Target, a DUF3090 family protein from Actinomycetota: MSLYRDYESADAFSAGVVGQPGARTFFLQIGDTSEVLSIKCEKQQIAALAAFIRKTLDDAPAVSASTLREPQFVEPRDAAFALGSVGLAYDRRENQIVLQFEEMAPDDEADFDASRVRVRISPTQAIEFCEHAERLVRAGRPPCAYCGMPVNRDGHACPKMN

Starting nanobody, numbered sequentially along the chain: EVQLVESGGGLVQAGESLRLSCAASGSIFLIIELGWYRQPPGKQREGVAAIVGIDNLQYAESVKGRFAISKANAKNTVYLQMNSLRPEDTAVYYCKVEDFDGDYWGQGTQVTVSS

All structures and effects of edits described here were computed from predictions, and none was measured.

## Candidate 1

F29L, in CDR1, was predicted to be severely damaging. Phe29 had packed against target Gln45, Ala48, Leu83, Ser85 and Val86, and made a backbone hydrogen bond with Val86. With leucine, no reliable complex emerged, perhaps because it could not replace the broad, flat ring.

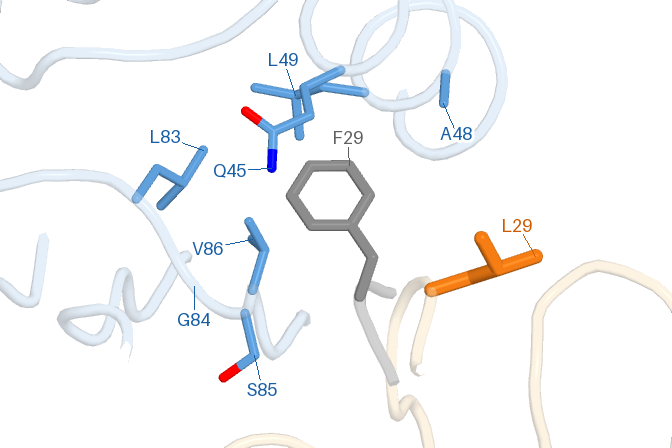
F29L overlaid on the parent's pose near target Gln45, Ala48 and Val86, with the old side chain gray, the new one orange and target residues blue. Throughout, dashed lines are the polar contacts of just the one model drawn; only those that persist from model to model count as bonds in the text.

## Candidate 2

G53E, in CDR2, strengthened the modelled interaction and entered the parent sequence. Glycine had only grazed target Leu88, whereas glutamate packed against Ala89. Binder Ile54 also reached Ala89 while leaving Leu99, and binder Ala74 lost Phe112. No salt bridge appeared to explain the gain.

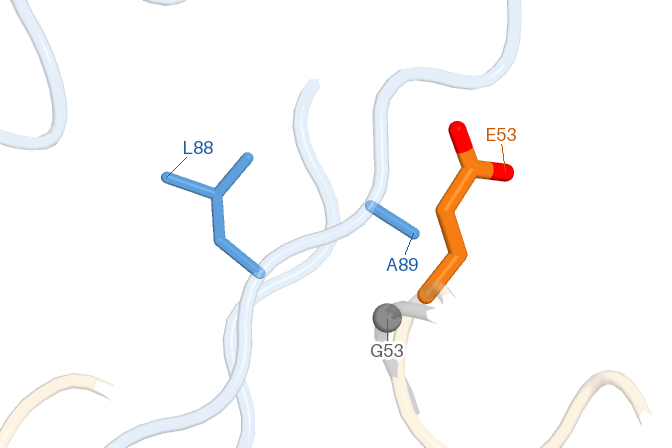
G53E beside target Leu88 and Ala89.

## Candidate 3

With I54F, predicted binding was much weaker. Like isoleucine, the phenylalanine lay against target strand residues Gly87, Leu88, Ala89, Val98 and Gln100. The contacts left the loss unexplained, though a rigid ring may fit this surface less closely.

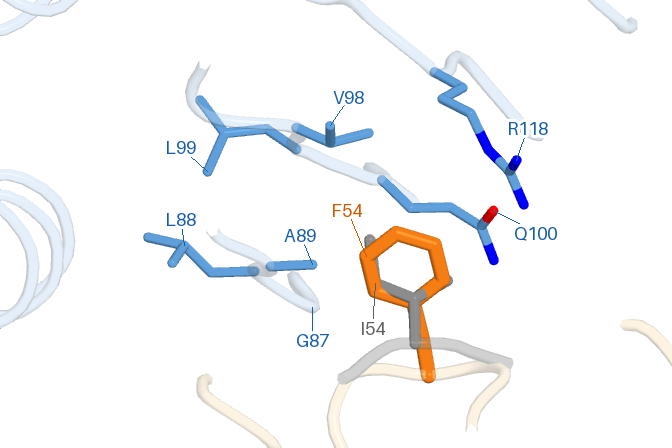
I54F against target Gly87, Leu88, Ala89, Val98 and Gln100.

## Candidate 4

The calculation strongly disfavored L30I. In CDR1, Leu30 had bridged the target's helix (Ala48, Leu49, Phe52) and strand (Val86). Isoleucine, which branches closer to the backbone, kept only Ala48 and Phe52, suggesting a poorer fit. Binder Lys75 also lost a hydrogen bond to the Glu109 backbone, and binder Phe100 lost Lys55.

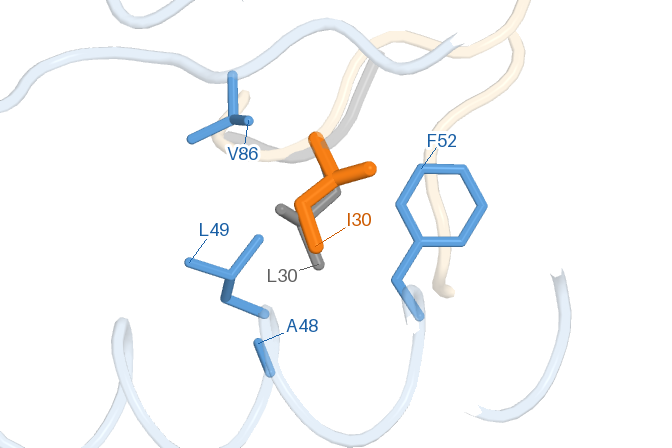
L30I among target Ala48, Leu49, Phe52 and Val86.

## Candidate 5

I32L, also in CDR1, made the modelled interaction far weaker. Both isomers packed against target Phe52, so the contacts did not account for the drop.

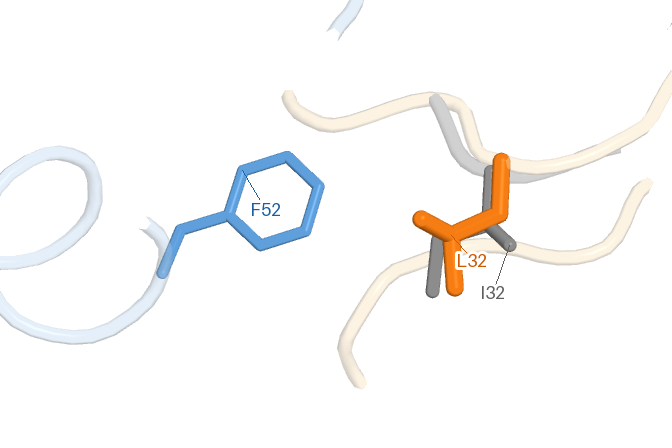
I32L next to target Phe52.

## Candidate 6

L30F was predicted to be highly damaging. The ring retained leucine's target partners, Ala48, Leu49, Phe52 and Val86. Touching the same residues was evidently insufficient, and the extra bulk may have crowded the space between helix and strand.

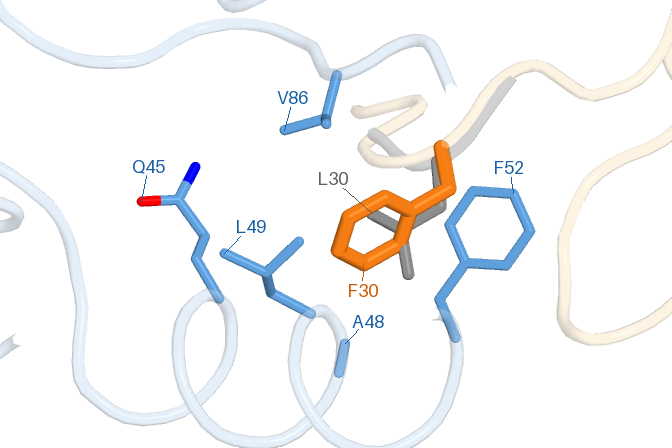
L30F among target Ala48, Leu49, Phe52 and Val86.

## Candidate 7

Predicted binding fell sharply with E53P. Glutamate had rested on target Ala89, but the proline variant could not be placed with confidence. Proline removes the charge and restricts the backbone, either of which might have unsettled CDR2.

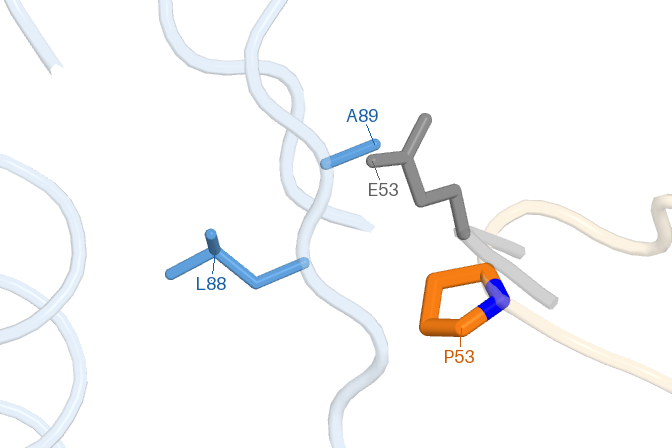
E53P near target Leu88 and Ala89.

## Candidate 8

E53M was heavily disfavored by the calculation. Methionine is long and flexible like glutamate, yet the packing on target Ala89 gave way to an uncertain complex. This suggested that glutamate's polar, charged end mattered, even without an identified partner.

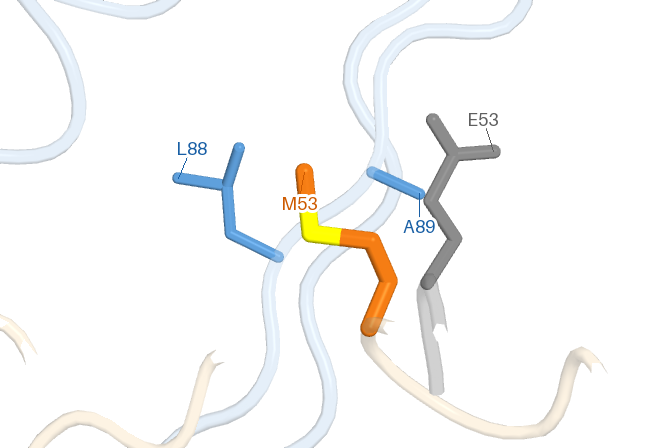
E53M near target Leu88 and Ala89.

## Candidate 9

D55E, in CDR2, was predicted to be tolerated, with no clear gain, and the parent sequence kept Asp55. Both acids formed a salt bridge with target Arg118, whose flexible side chain could presumably accommodate either length. Binder Phe29 lost contact with Ser85.

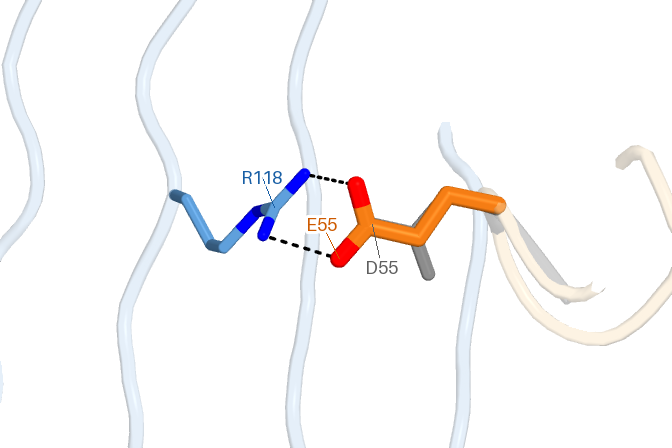
D55E beside target Arg118.

## Candidate 10

D99E, in CDR3, was predicted to be advantageous and joined G53E in the parent sequence. Neither acid touched the target consistently, and the only contact change was binder Phe29 leaving Ser85. An indirect effect on the loop was possible, but the contacts offered no explanation.

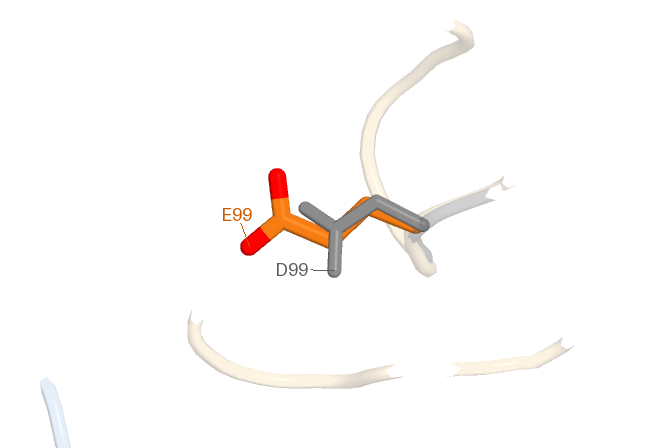
D99E, with no target residue close enough to be drawn.

## Candidate 11

The modelled interaction became much weaker with I54V. The shorter valine held target Gly87, Leu88 and Gln100 but no longer reached Ala89 or Val98. Binder Phe29 regained Ser85, while binder Ala74 lost Ala114. Together with I54F, this suggested a site closely matched to isoleucine's size.

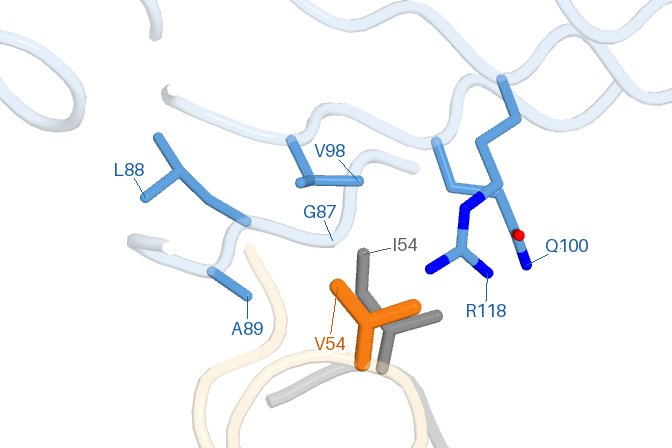
I54V near target Gly87, Leu88, Ala89, Val98 and Gln100.

## Candidate 12

With S27Q, in CDR1, predicted binding was stronger, and the edit was carried into the parent sequence. Serine had made no lasting target contact. The longer glutamine packed against target Gly84 and hydrogen-bonded to its backbone, which probably outweighed binder Ala74 losing Ala114.

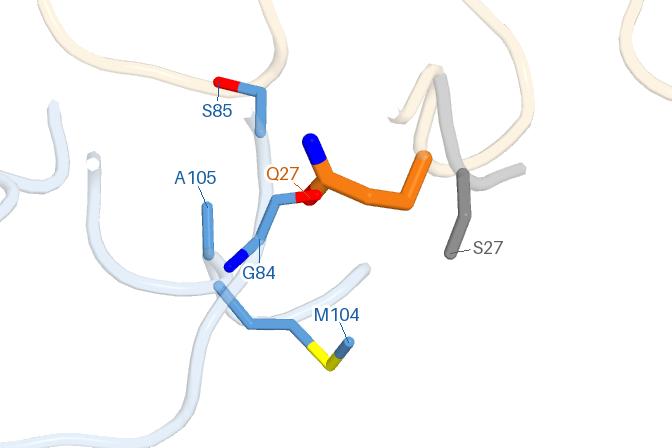
S27Q near target Gly84, Ser85, Met104 and Ala105.

## Candidate 13

L30Y was strongly disfavored by the calculation. Tyrosine kept leucine's partners and added packing and a hydrogen bond to the backbone of target Gln45, but its neighbors shifted. Binder Gln27 traded its Gly84 hydrogen bond for one to Ser85 and touched Met104, while the backbone of binder Ile28 bonded to Ser85. Binder Phe29 lost Ala48 and Leu83. The large ring seemed to fit only by disturbing CDR1.

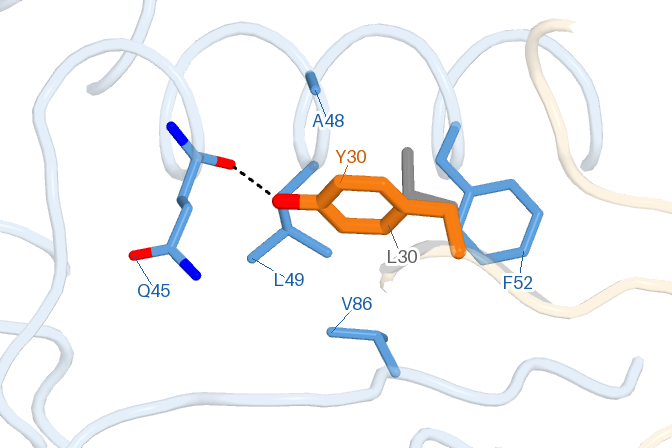
L30Y among target Gln45, Ala48, Leu49, Phe52 and Val86.

## Candidate 14

F100L, in CDR3, weakened the modelled interaction. Leucine still met target helix residues Ala51, Phe52 and Lys55, but probably covered them less fully than an aromatic ring. Binder Leu30 also lost Leu49, while binder Phe29 picked up Ser85.

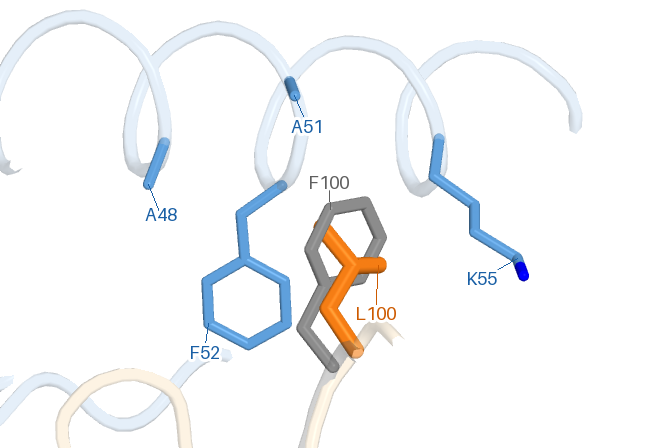
F100L against target Ala51, Phe52 and Lys55.

## Candidate 15

For E53I, predicted binding was far weaker. Isoleucine extended glutamate's contact with target Ala89 to Gly87 and Leu88, but binder Ile54 lost Leu88 and Ala89. Binder Leu30 lost Leu49 too, and binder Phe29 gained Ser85. The new side chain apparently competed with Ile54 and, like proline and methionine, lacked glutamate's polarity.

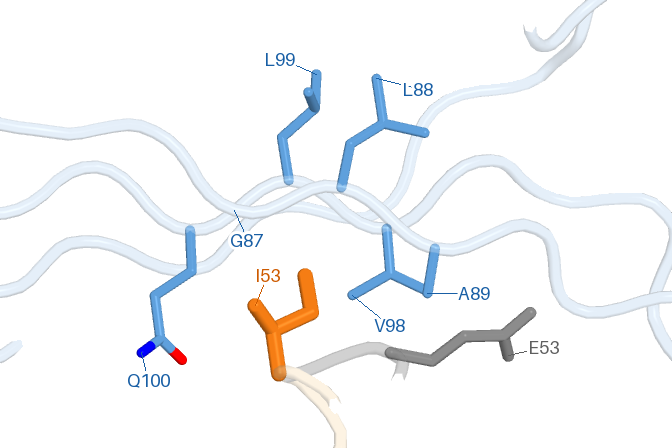
E53I near target Gly87, Leu88 and Ala89, with the parent binder overlaid on the new pose.

## Candidate 16

L30K was predicted to be very damaging. Leucine's packing on target Ala48, Leu49, Phe52 and Val86 was replaced by a complex with no dependable arrangement. Burying a charge among these nonpolar residues would be expected to be costly.

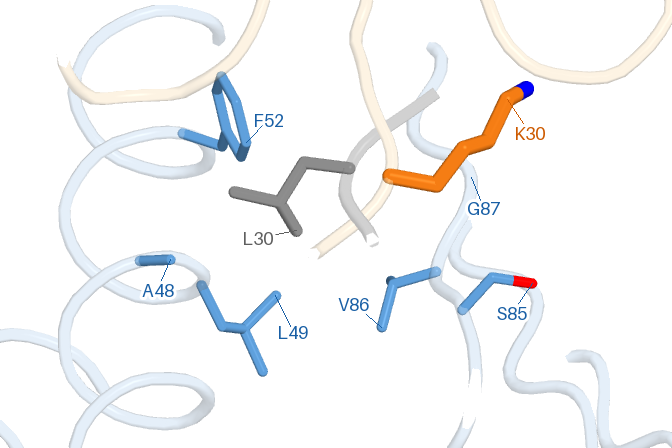
L30K near target Ala48, Leu49, Phe52 and Val86.

## Candidate 17

I32Y left predicted binding about the same, so the parent sequence retained Ile32. Tyrosine packed against target Phe52, as isoleucine had. Aromatic contact may have suited that partner, but since leucine had fared badly here, neither size nor hydrophobicity alone explained this position.

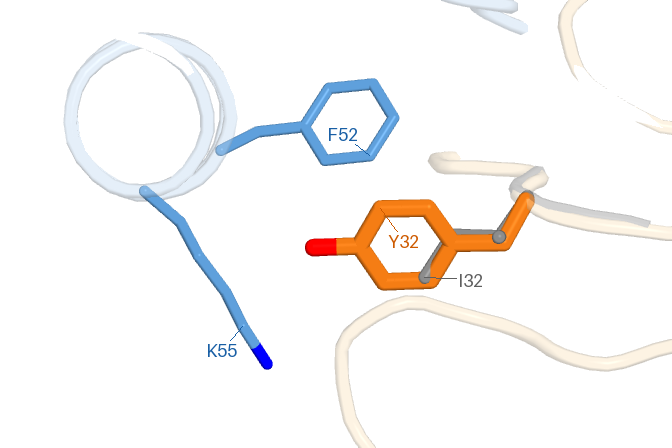
I32Y near target Phe52 and Lys55.

## Candidate 18

F29Y greatly weakened the modelled interaction. Phenylalanine had packed against target Gln45, Ala48, Leu83 and Val86, with a backbone hydrogen bond to Val86, whereas tyrosine yielded no trustworthy complex. The site may lack room or a polar partner for the added hydroxyl.

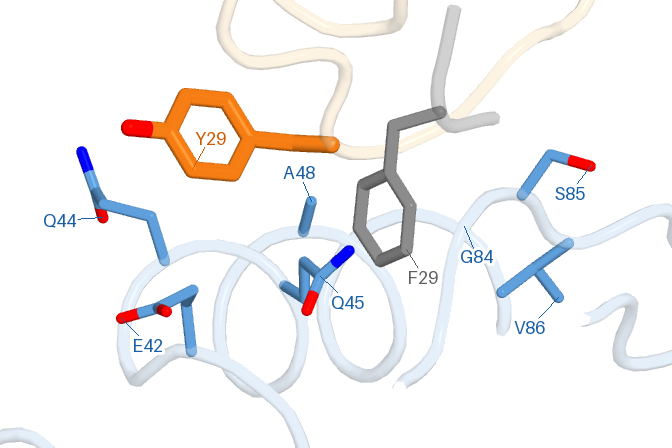
F29Y near target Glu42, Gln44, Gln45, Ala48 and Val86.

## The resulting design

The best design combined S27Q/G53E/D99E. Its interface was predicted with confidence, and its computed binding was far stronger than that of the starting nanobody.

Final sequence: EVQLVESGGGLVQAGESLRLSCAASGQIFLIIELGWYRQPPGKQREGVAAIVEIDNLQYAESVKGRFAISKANAKNTVYLQMNSLRPEDTAVYYCKVEEFDGDYWGQGTQVTVSS

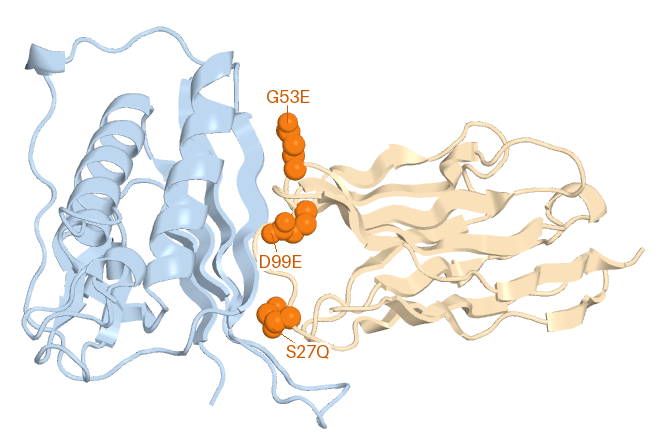
The final complex, with the target pale blue, the binder pale orange and the side chains changed by S27Q/G53E/D99E as orange spheres.

## What the predictions favor

The predictions favored closely fitted hydrophobic side chains across the target's helix and neighboring strands. In CDR1, that meant phenylalanine at 29 against target Gln45, Ala48, Leu83 and Val86, and leucine at 30 against Ala48, Leu49, Phe52 and Val86. The backbones of binder residues 29 and 31 hydrogen-bonded to Val86. Target Phe52 accepted isoleucine or tyrosine at binder position 32, and phenylalanine was preferred to leucine at 100. In CDR2, isoleucine at 54 best suited the strand surface around target Leu88 and Val98.

Around this core, the calculation favored polar residues in the binder: glutamine at 27 reaching the target's Gly84 backbone, glutamate at 53, and either acid at 55 opposite target Arg118. Glutamate at 99 helped without steady contact. In the framework, Lys71 paired with target Glu102, and residues 73 to 75 met the target loop spanning Asp107 to Ala114, although no edit tested them.

The predictions argued against resizing or rebranching binder residues 29, 30 and 54, leucine at 32, a positive charge at 30, and proline or hydrophobic replacements at 53. Even conservative edits could be very damaging in the model, and added contacts did not pay off when neighboring residues lost their own packing.